User: How can an antibody grip a surface where oily helical patches lie beside acidic side chains and exposed backbone? The target is a bacterial HigA-family antidote protein.

Target: MLILWIAIKKGNSFVRRIIKNPITPGEMLKEEFLIPLKLTQRHFANHIGVDTKTINRVVKGRTALTPELAVKFAAAFSMNAEFWLNLQHAVDLWKIHKSGKNLPKPLIKAS

Starting Fv: VH: QVQLVQSGAEVKKPGSSVKVSCKASGYNIRRSIIHWVRQAPGQGLEWIGYIGLYFGEIEYNQKFKDKATITADESTNTAYMELSSLRSEDTAVYYCARINNVAAYWGQGTLVTVSS VL: DIQMTQSPSTLSASVGDRVTITCSASSSVNYIHWYQQKPGKAPKLLIYTTSNLASGVPARFSGSGSGTEFTLTISSLQPDDFATYYCHQFNNLPATFGQGTKVEVK

Computed backbone of the complex, before any changes:
Amino acid sequence: MLILWIAIKKGNSFVRRIIKNPITPGEMLKEEFLIPLKLTQRHFANHIGVDTKTINRVVKGRTALTPELAVKFAAAFSMNAEFWLNLQHAVDLWKIHKSGKNLPKPLIKAS
Amino acid sequence: QVQLVQSGAEVKKPGSSVKVSCKASGYNIRRSIIHWVRQAPGQGLEWIGYIGLYFGEIEYNQKFKDKATITADESTNTAYMELSSLRSEDTAVYYCARINNVAAYWGQGTLVTVSS
Amino acid sequence: DIQMTQSPSTLSASVGDRVTITCSASSSVNYIHWYQQKPGKAPKLLIYTTSNLASGVPARFSGSGSGTEFTLTISSLQPDDFATYYCHQFNNLPATFGQGTKVEVK
Repeated sequence: MLILWIAIKKGNSFVRRIIKNPITPGEMLKEEFLIPLKLTQRHFANHIGVDTKTINRVVKGRTALTPELAVKFAAAFSMNAEFWLNLQHAVDLWKIHKSGKNLPKPLIKAS
Repeated sequence: QVQLVQSGAEVKKPGSSVKVSCKASGYNIRRSIIHWVRQAPGQGLEWIGYIGLYFGEIEYNQKFKDKATITADESTNTAYMELSSLRSEDTAVYYCARINNVAAYWGQGTLVTVSS
Repeated sequence: DIQMTQSPSTLSASVGDRVTITCSASSSVNYIHWYQQKPGKAPKLLIYTTSNLASGVPARFSGSGSGTEFTLTISSLQPDDFATYYCHQFNNLPATFGQGTKVEVK
């Protein structure tokens, strides 16, 4: 959860599991923030100082969320940037998993 | 819009178990964390734990770690909490809630009464 | 665990009064929520993230504070405001609520 994750994330990093068909940063932004706050993409883009097209591409899942944009999202909503970055990481790991072949064999045994 | 509908009240004997359901509508449960909170008669609110589906997390209040089991079924958009080894002090209203930094939506509550 | 302590536990007030409820955290938290609860009903969000008024909540409600000290204020108490109020932190697990403040008719 966006808020609760920020509130409780004081120790361990998240476990990096492959999450099937993960929720994108764009979907999270639109559905859990913009709509509940009654904010348009234009209004939000203007508030954080980026082009509306940039926000629209992220919302549509056309472009990855950059670290710079993740920091701006986090600042806008008074939350931790790692939340937004971890959403993008889940998307990236899922894409690799879907296409993943040729992963190296382990050099060490997992514990 | 956002609505959490819980299963009906239950009367249980000590030592038995109960499974409370929490069906979400108006949003996809995958995007949120569902909290479970209890309120004993005449008492305040006590957090039990949560399940967060977008990162695949489950966290418990240590007090309830051996009492409660939280699960979810994405295909029915429903979260569940099972309480085991019920005792009379487990008599309470149990709530599910979707809580984030900009909103909180609570189910109507489920009264679980544990009596001999 | 972070303990949330509300003051007062019970408050007698009349319609029109300014009501102030405080919530003290045993260690610093980033923000809190405030809820209103009436008998037989689920809690209702009043204030999110310390100071933001939730949708549909009258403007007479406000929240402030930071660190360990937080305040809920009702500028002019109305009949609908007689209820129990809870503060809530979920910065640190376990998430914790204050013990509640019952606002009752004088």

Model: It has to cover the hydrophobic parts without leaving polar groups stranded. Every structure and binding call here is computed, and none is measured. Numbering runs sequentially along each chain; antibody residues carry VH or VL, and unprefixed residues are the target's.

User: Round one pairs VH R30F with VH Y50F. VH Arg30, in CDR-H1, hydrogen-bonds to the Lys20 and Asn21 backbone and rests on Ile23; VH Tyr50 grazes Leu4 and Ile8. Would the complex be more or less stable?

Model: Less stable, by prediction, with no reliable pose to inspect. Both mutations remove hydrogen-bonding groups, but neither can be singled out.

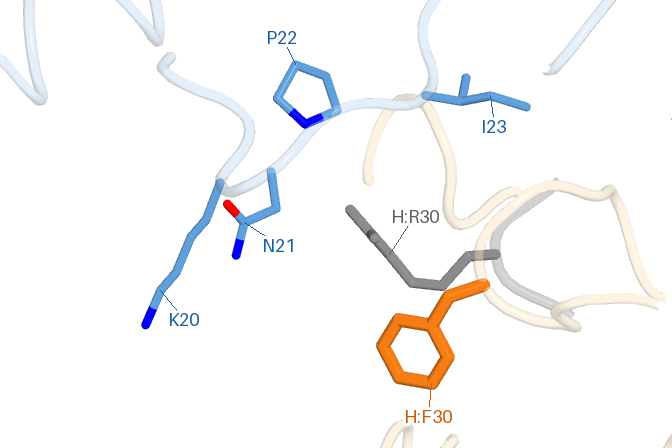
VH R30F beside Lys20, Asn21 and Ile23, with the old side chain gray, the new one orange and target residues blue. Each close-up shows one of several predicted models, with close polar atoms joined by dashes; a bond that most other predictions lack is treated as absent in the text.

User: Does VH R30N alone, replacing that same arginine, push affinity up or down?

Model: Down, in the prediction. Asparagine keeps Ile23 but loses the backbone bonds. The pose shifts, and VH Asn100 gains a bond to the Glu32 backbone while VH Arg31 loses its Glu32 salt bridge. The side chain may be too short.

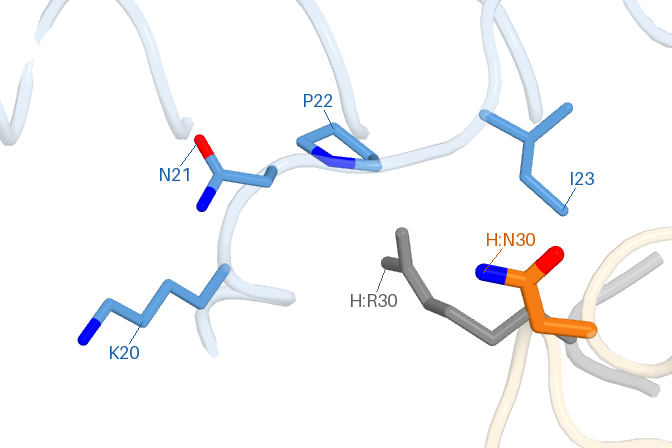
VH R30N near Lys20, Asn21 and Ile23.

User: VL Phe90, in CDR-L3, only brushes Ile3. Is the antibody a worse binder after VL F90N?

Model: Yes, it is predicted to bind worse. Asparagine settles against Leu2, but the antibody moves and VH Asn101 loses its bond to the Phe77 backbone. The ring may help position the Fv.

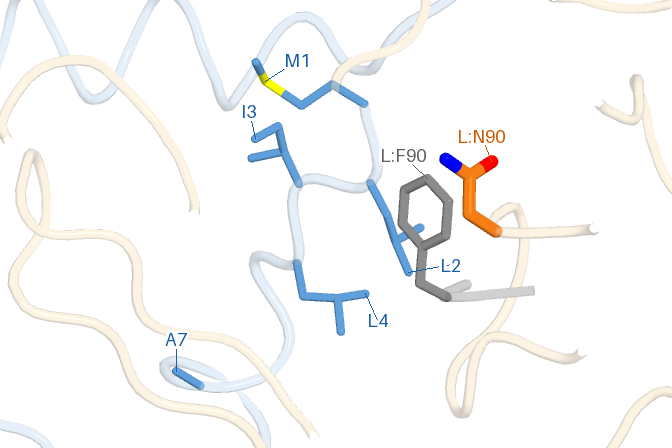
VL F90N near Leu2 and Ile3.

User: VH Arg31 lies against Ile23 and Glu31 and salt-bridges Glu27 and Glu32. VL Tyr31 and VL Leu93 have no stable contacts. Tell me if VH R31M, VL Y31F and VL L93E together compromise binding.

Model: They don't; they strengthen predicted binding and become the current lead. Methionine packs against Ile23, Glu31 and Glu32, VL Phe31 skims Ser78, and VL Glu93 stays free. In the shifted pose, VH Arg98, VH Asn100 and VH Asn101 gain backbone bonds to Glu31, Glu32 and Ser78 respectively. These may outweigh the lost salt bridges, though no single mutation can take credit.

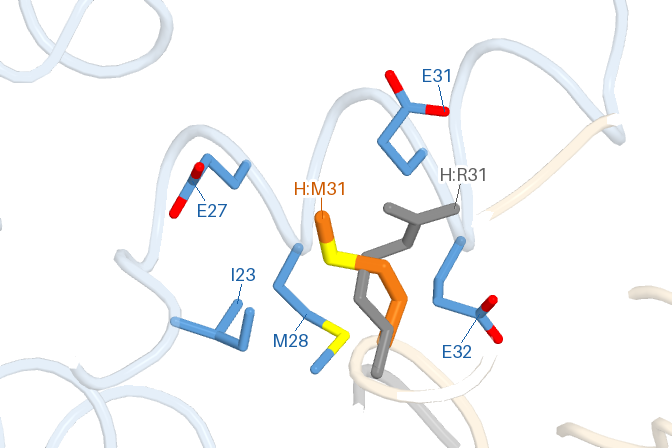
VH R31M among Ile23, Glu27, Met28, Glu31 and Glu32.

User: VH Gly52, in CDR-H2, has no lasting contact. Does VH G52F favour or disfavour binding?

Model: It favours binding in the model and joins the current lead. The ring meets Phe83. As the pose adjusts, VH Tyr54 leaves Met28 and Phe83 for Ile19 and Pro22, and VH Met31 reaches Met28. Broader hydrophobic coverage is the likely benefit.

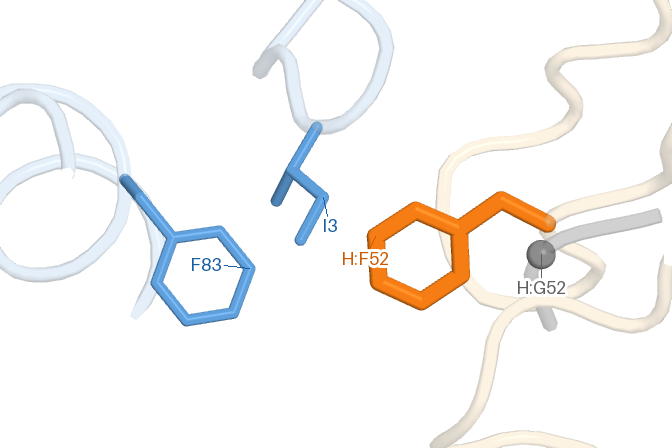
VH G52F near Ile3 and Phe83.

User: VH Val102, in CDR-H3, sits on Phe33 and Leu37, and VL Ser55 hydrogen-bonds to Lys38. Is binding enhanced by VH V102I with VL S55G?

Model: No, predicted binding is diminished. Isoleucine adds Pro36, but glycine gives up Lys38, and a shift takes VL Phe31 off Ser78. Either the lost bond or the added bulk could be responsible.

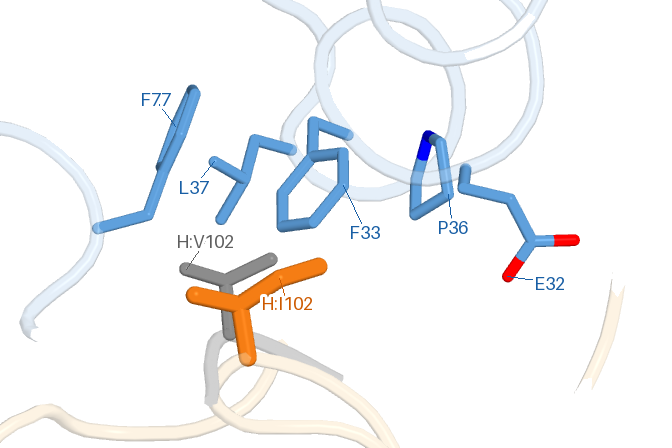
VH V102I beside Phe33, Pro36 and Leu37.

User: VH Met31 now touches Ile23, Met28, Glu31 and Glu32. Would VH M31K make the complex more or less stable?

Model: Far less stable, as modelled. Lysine forms salt bridges with Glu27 and Glu31 but loses Met28. Stripping water from a charge in this partly oily spot probably costs more than the ion pairs repay.

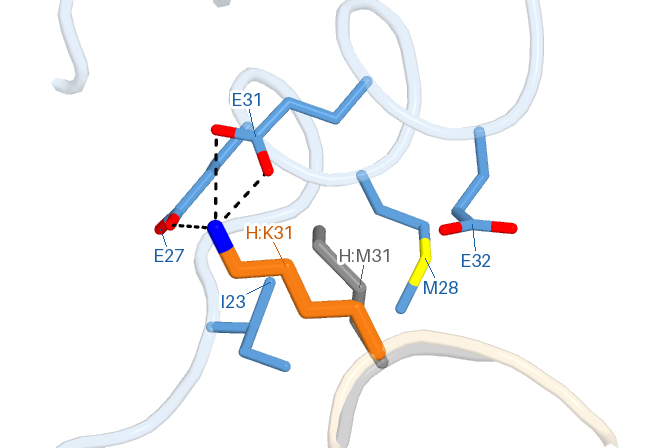
VH M31K among Ile23, Glu27, Met28 and Glu31.

User: VH Arg30 still holds the Lys20 and Asn21 backbone. Which way does VH R30Q move affinity?

Model: Neither way, the prediction suggests, so the current lead stays. Glutamine keeps Ile23 without the backbone bonds, and the pose shifts so that VH Tyr50 gains Ile6 and VH Phe55 loses Ile19. Those bonds appear dispensable here; glutamine's length may serve better than asparagine's, although they meet different backgrounds.

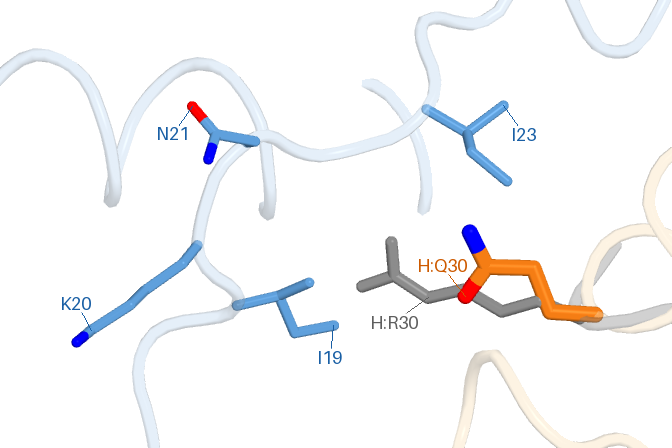
VH R30Q near Lys20, Asn21 and Ile23.

User: VH Tyr54 covers Ile19, Pro22, Ile23 and Leu87 and bonds to the Ile23 backbone. VH Asn100 bonds to Glu32, and VL Thr49 grazes Ser78. Is binding worse after VH Y54W, VH N100K and VL T49S?

Model: Yes, much worse by prediction, and no dependable pose emerges. Tryptophan is bulkier and lacks tyrosine's hydroxyl, while lysine adds length and charge, but the cause is unresolved.

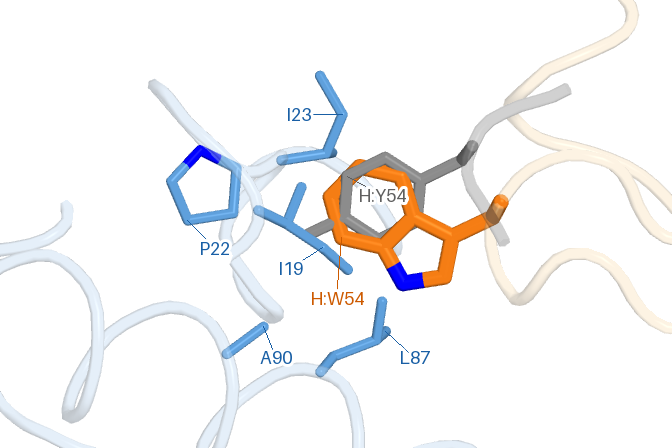
VH Y54W beside Ile19, Pro22, Ile23 and Leu87.

User: VH Tyr27 lightly touches Glu32, and VH Phe52 rests on Phe83. Do VH Y27K and VH F52T compromise binding?

Model: Yes, modelled binding is compromised. Lysine bonds to the Glu31 backbone and pairs with Glu32, but threonine loses Phe83, and VH Tyr54 and VH Met31 revert to their earlier packing. Undoing the phenylalanine's gains plausibly explains it.

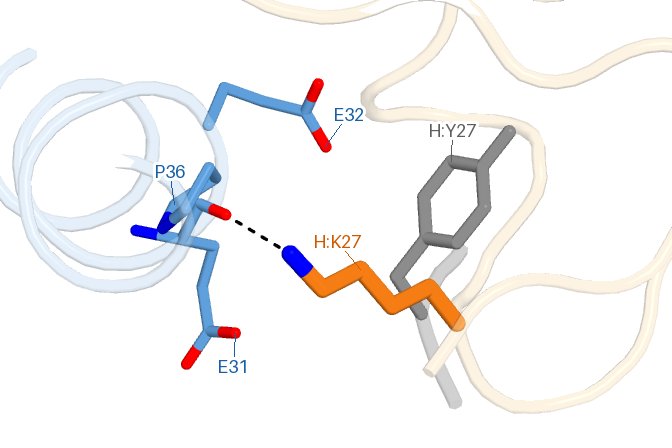
VH Y27K near Glu31 and Glu32.

User: Comment on VH Y27I with VH I29V. The tyrosine skims Glu32, and the isoleucine has no regular contact.

Model: The pair favours predicted binding and enters the current lead. Neither residue adds a contact, but VH Ser32 gains a hydrogen bond to Glu32, while VH Arg98 loses its Glu31 backbone bond. CDR-H1 may sit differently, though the contacts explain little.

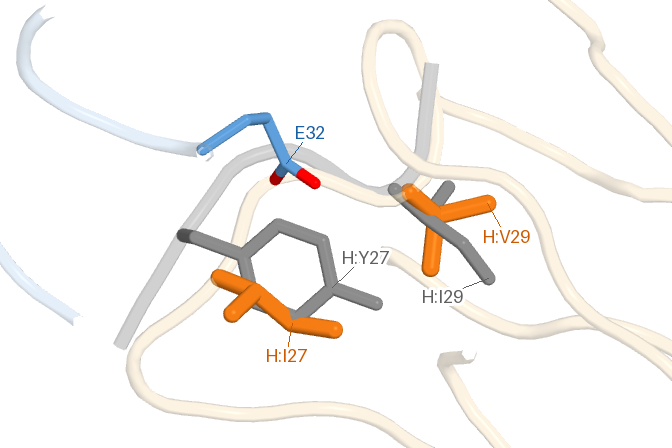
VH Y27I and VH I29V near Glu32.

User: VH Ser32 bonds to Glu32, VH Phe55 covers Ile19, Asn86 and Leu87, and VL Asn91 is free. Is binding enhanced by VH S32D, VH F55L and VL N91S?

Model: No, it is sharply diminished in the prediction, with no credible pose. Aspartate could repel Glu32 and leucine offers less surface, but these effects aren't separated.

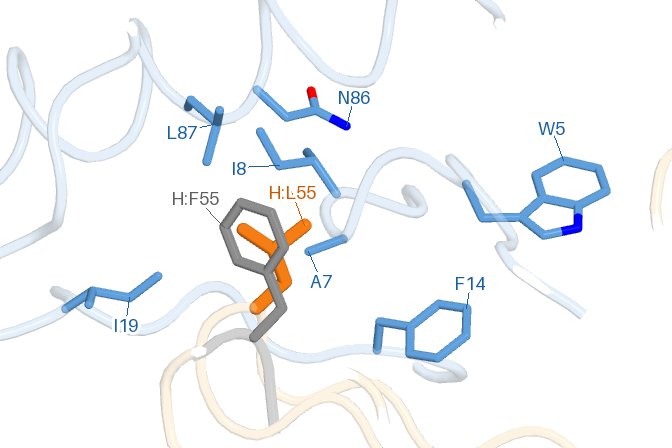
VH F55L near Ile19, Asn86 and Leu87.

User: VH Glu59 salt-bridges Lys9, and VH Arg98 salt-bridges Glu32. How stable would the complex be with VH E59Q and VH R98N?

Model: Much less stable, as computed. Both bridges vanish, asparagine only just reaches Glu32, and VH Met31 loses that residue too. At least one ion pair probably matters.

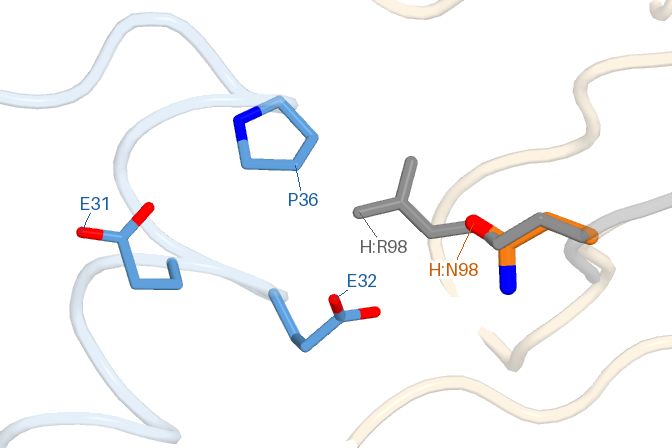
VH R98N near Glu31, Glu32 and Pro36.

User: VH Ile33 contacts Ile6, VH Glu57 lies along Lys9 and bonds to its backbone, and VL Glu93 is free. Do VH I33G, VH E57D and VL E93L raise or lower affinity?

Model: They lower predicted affinity. None of the new residues holds a contact, although VH Phe55 gains Phe83. The shortened VH side chains probably cannot reach the target's N-terminal stretch.

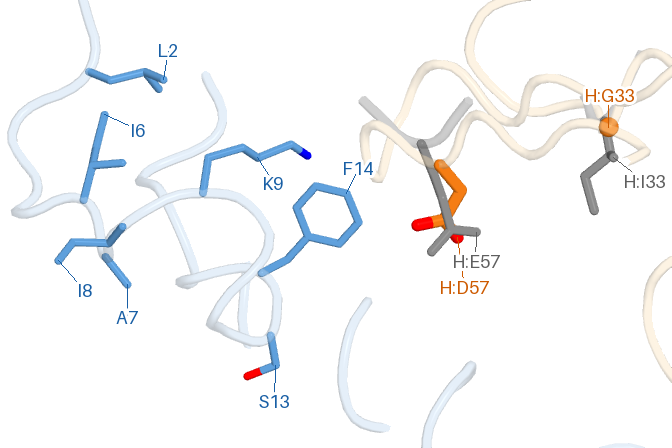
VH E57D and VH I33G near Ile6 and Lys9.

User: VH Ile27 brushes Glu32, VH Asn100 bonds to its backbone, and framework VL Tyr48 leans on Leu37. Do VH I27F, VH N100D and VL Y48T make a worse binder?

Model: Yes, a far worse one by prediction, without a trustworthy pose. Another acid near Glu32 and a lost ring at Leu37 are both suspects.

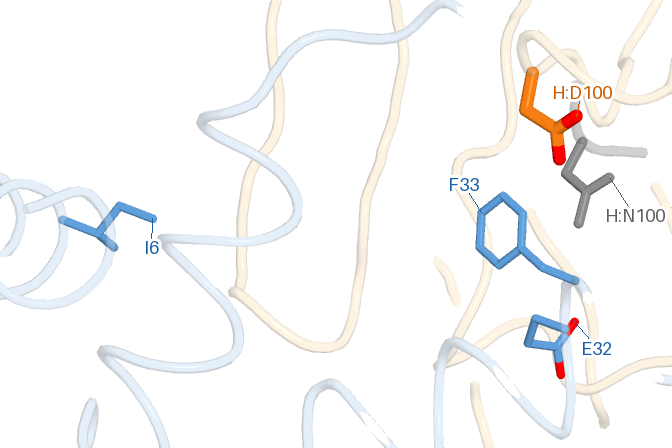
VH N100D near Glu32 and Phe33.

User: Tell me if VH R30N, VH S32I and VL N92I compromise binding. The arginine holds Lys20, Asn21 and Ile23, the serine bonds to Glu32, and the VL asparagine is free.

Model: Yes, predicted binding suffers badly. VH Asn30 scarcely reaches Ile23, and VL Ile92 stays free. VH Ile32 presses on Glu32, which gains a bond from VH Asn100 but loses VH Met31. Covering a carboxylate with hydrocarbon may compound the earlier cost of VH R30N.

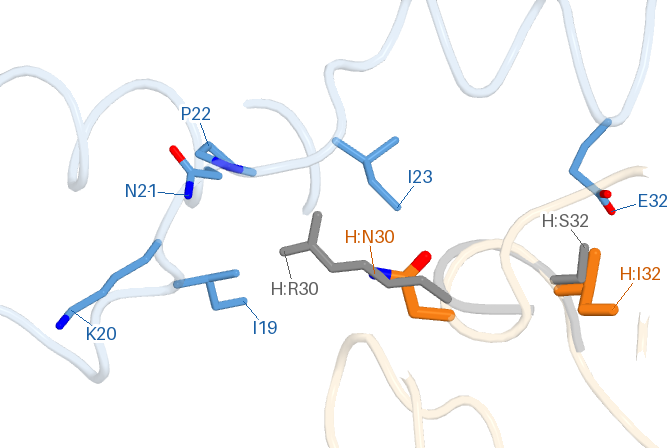
VH R30N and VH S32I near Lys20, Asn21, Ile23 and Glu32.

User: VL Asn92 has no persistent contact. Does VL N92R favour or disfavour binding?

Model: It does neither in the model and isn't kept. Arginine also finds no partner, so it probably faces solvent.

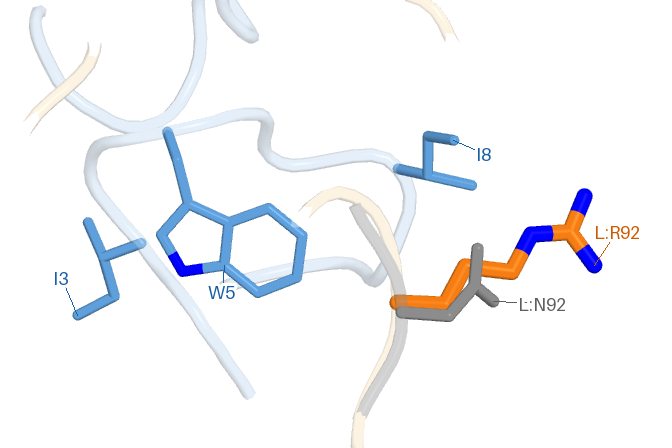
VL N92R near Ile3, Trp5 and Ile8.

User: Which design comes out best, and what does this target want?

Model: The current lead, carrying VH Y27I, I29V, R31M and G52F with VL Y31F and L93E. It has a confidently modelled interface and is predicted to bind far better than the start.

Final Fv: VH: QVQLVQSGAEVKKPGSSVKVSCKASGINVRMSIIHWVRQAPGQGLEWIGYIFLYFGEIEYNQKFKDKATITADESTNTAYMELSSLRSEDTAVYYCARINNVAAYWGQGTLVTVSS VL: DIQMTQSPSTLSASVGDRVTITCSASSSVNFIHWYQQKPGKAPKLLIYTTSNLASGVPARFSGSGSGTEFTLTISSLQPDDFATYYCHQFNNEPATFGQGTKVEVK

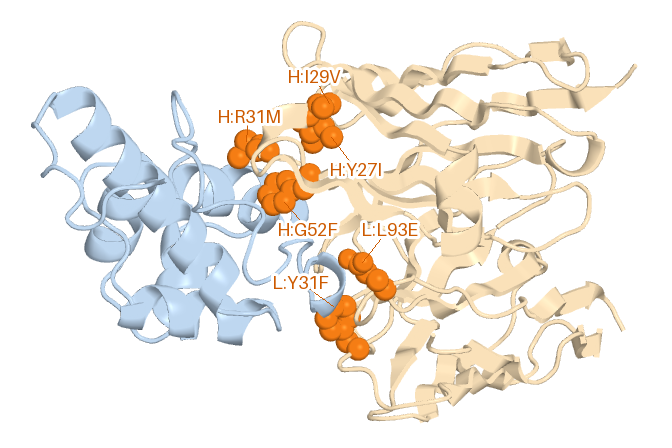
The whole final complex, with the target pale blue, the antibody pale orange and side chains that differ from the start as orange spheres.

The predictions favor hydrophobic coverage, most clearly VH Phe52 on Phe83 and VH Met31 on Ile23 and Met28. VH Tyr54 and VH Phe55 extend it across Ile19 and Leu87, with VH Val102 and VL Tyr48 on Leu37 and VL Phe90 on Ile3. A long polar side chain suits VH position 30.

They also favor polar partners around this core, though that evidence comes from combined mutations: VH Ser32, VH Arg98 and VH Asn100 for Glu32, and VH Glu57 and VH Glu59 for Lys9. They argue against lysine at VH position 31, asparagine at VH position 30 or VL position 90 and, less certainly, acids beside Glu32 or shortened side chains that no longer reach their partners.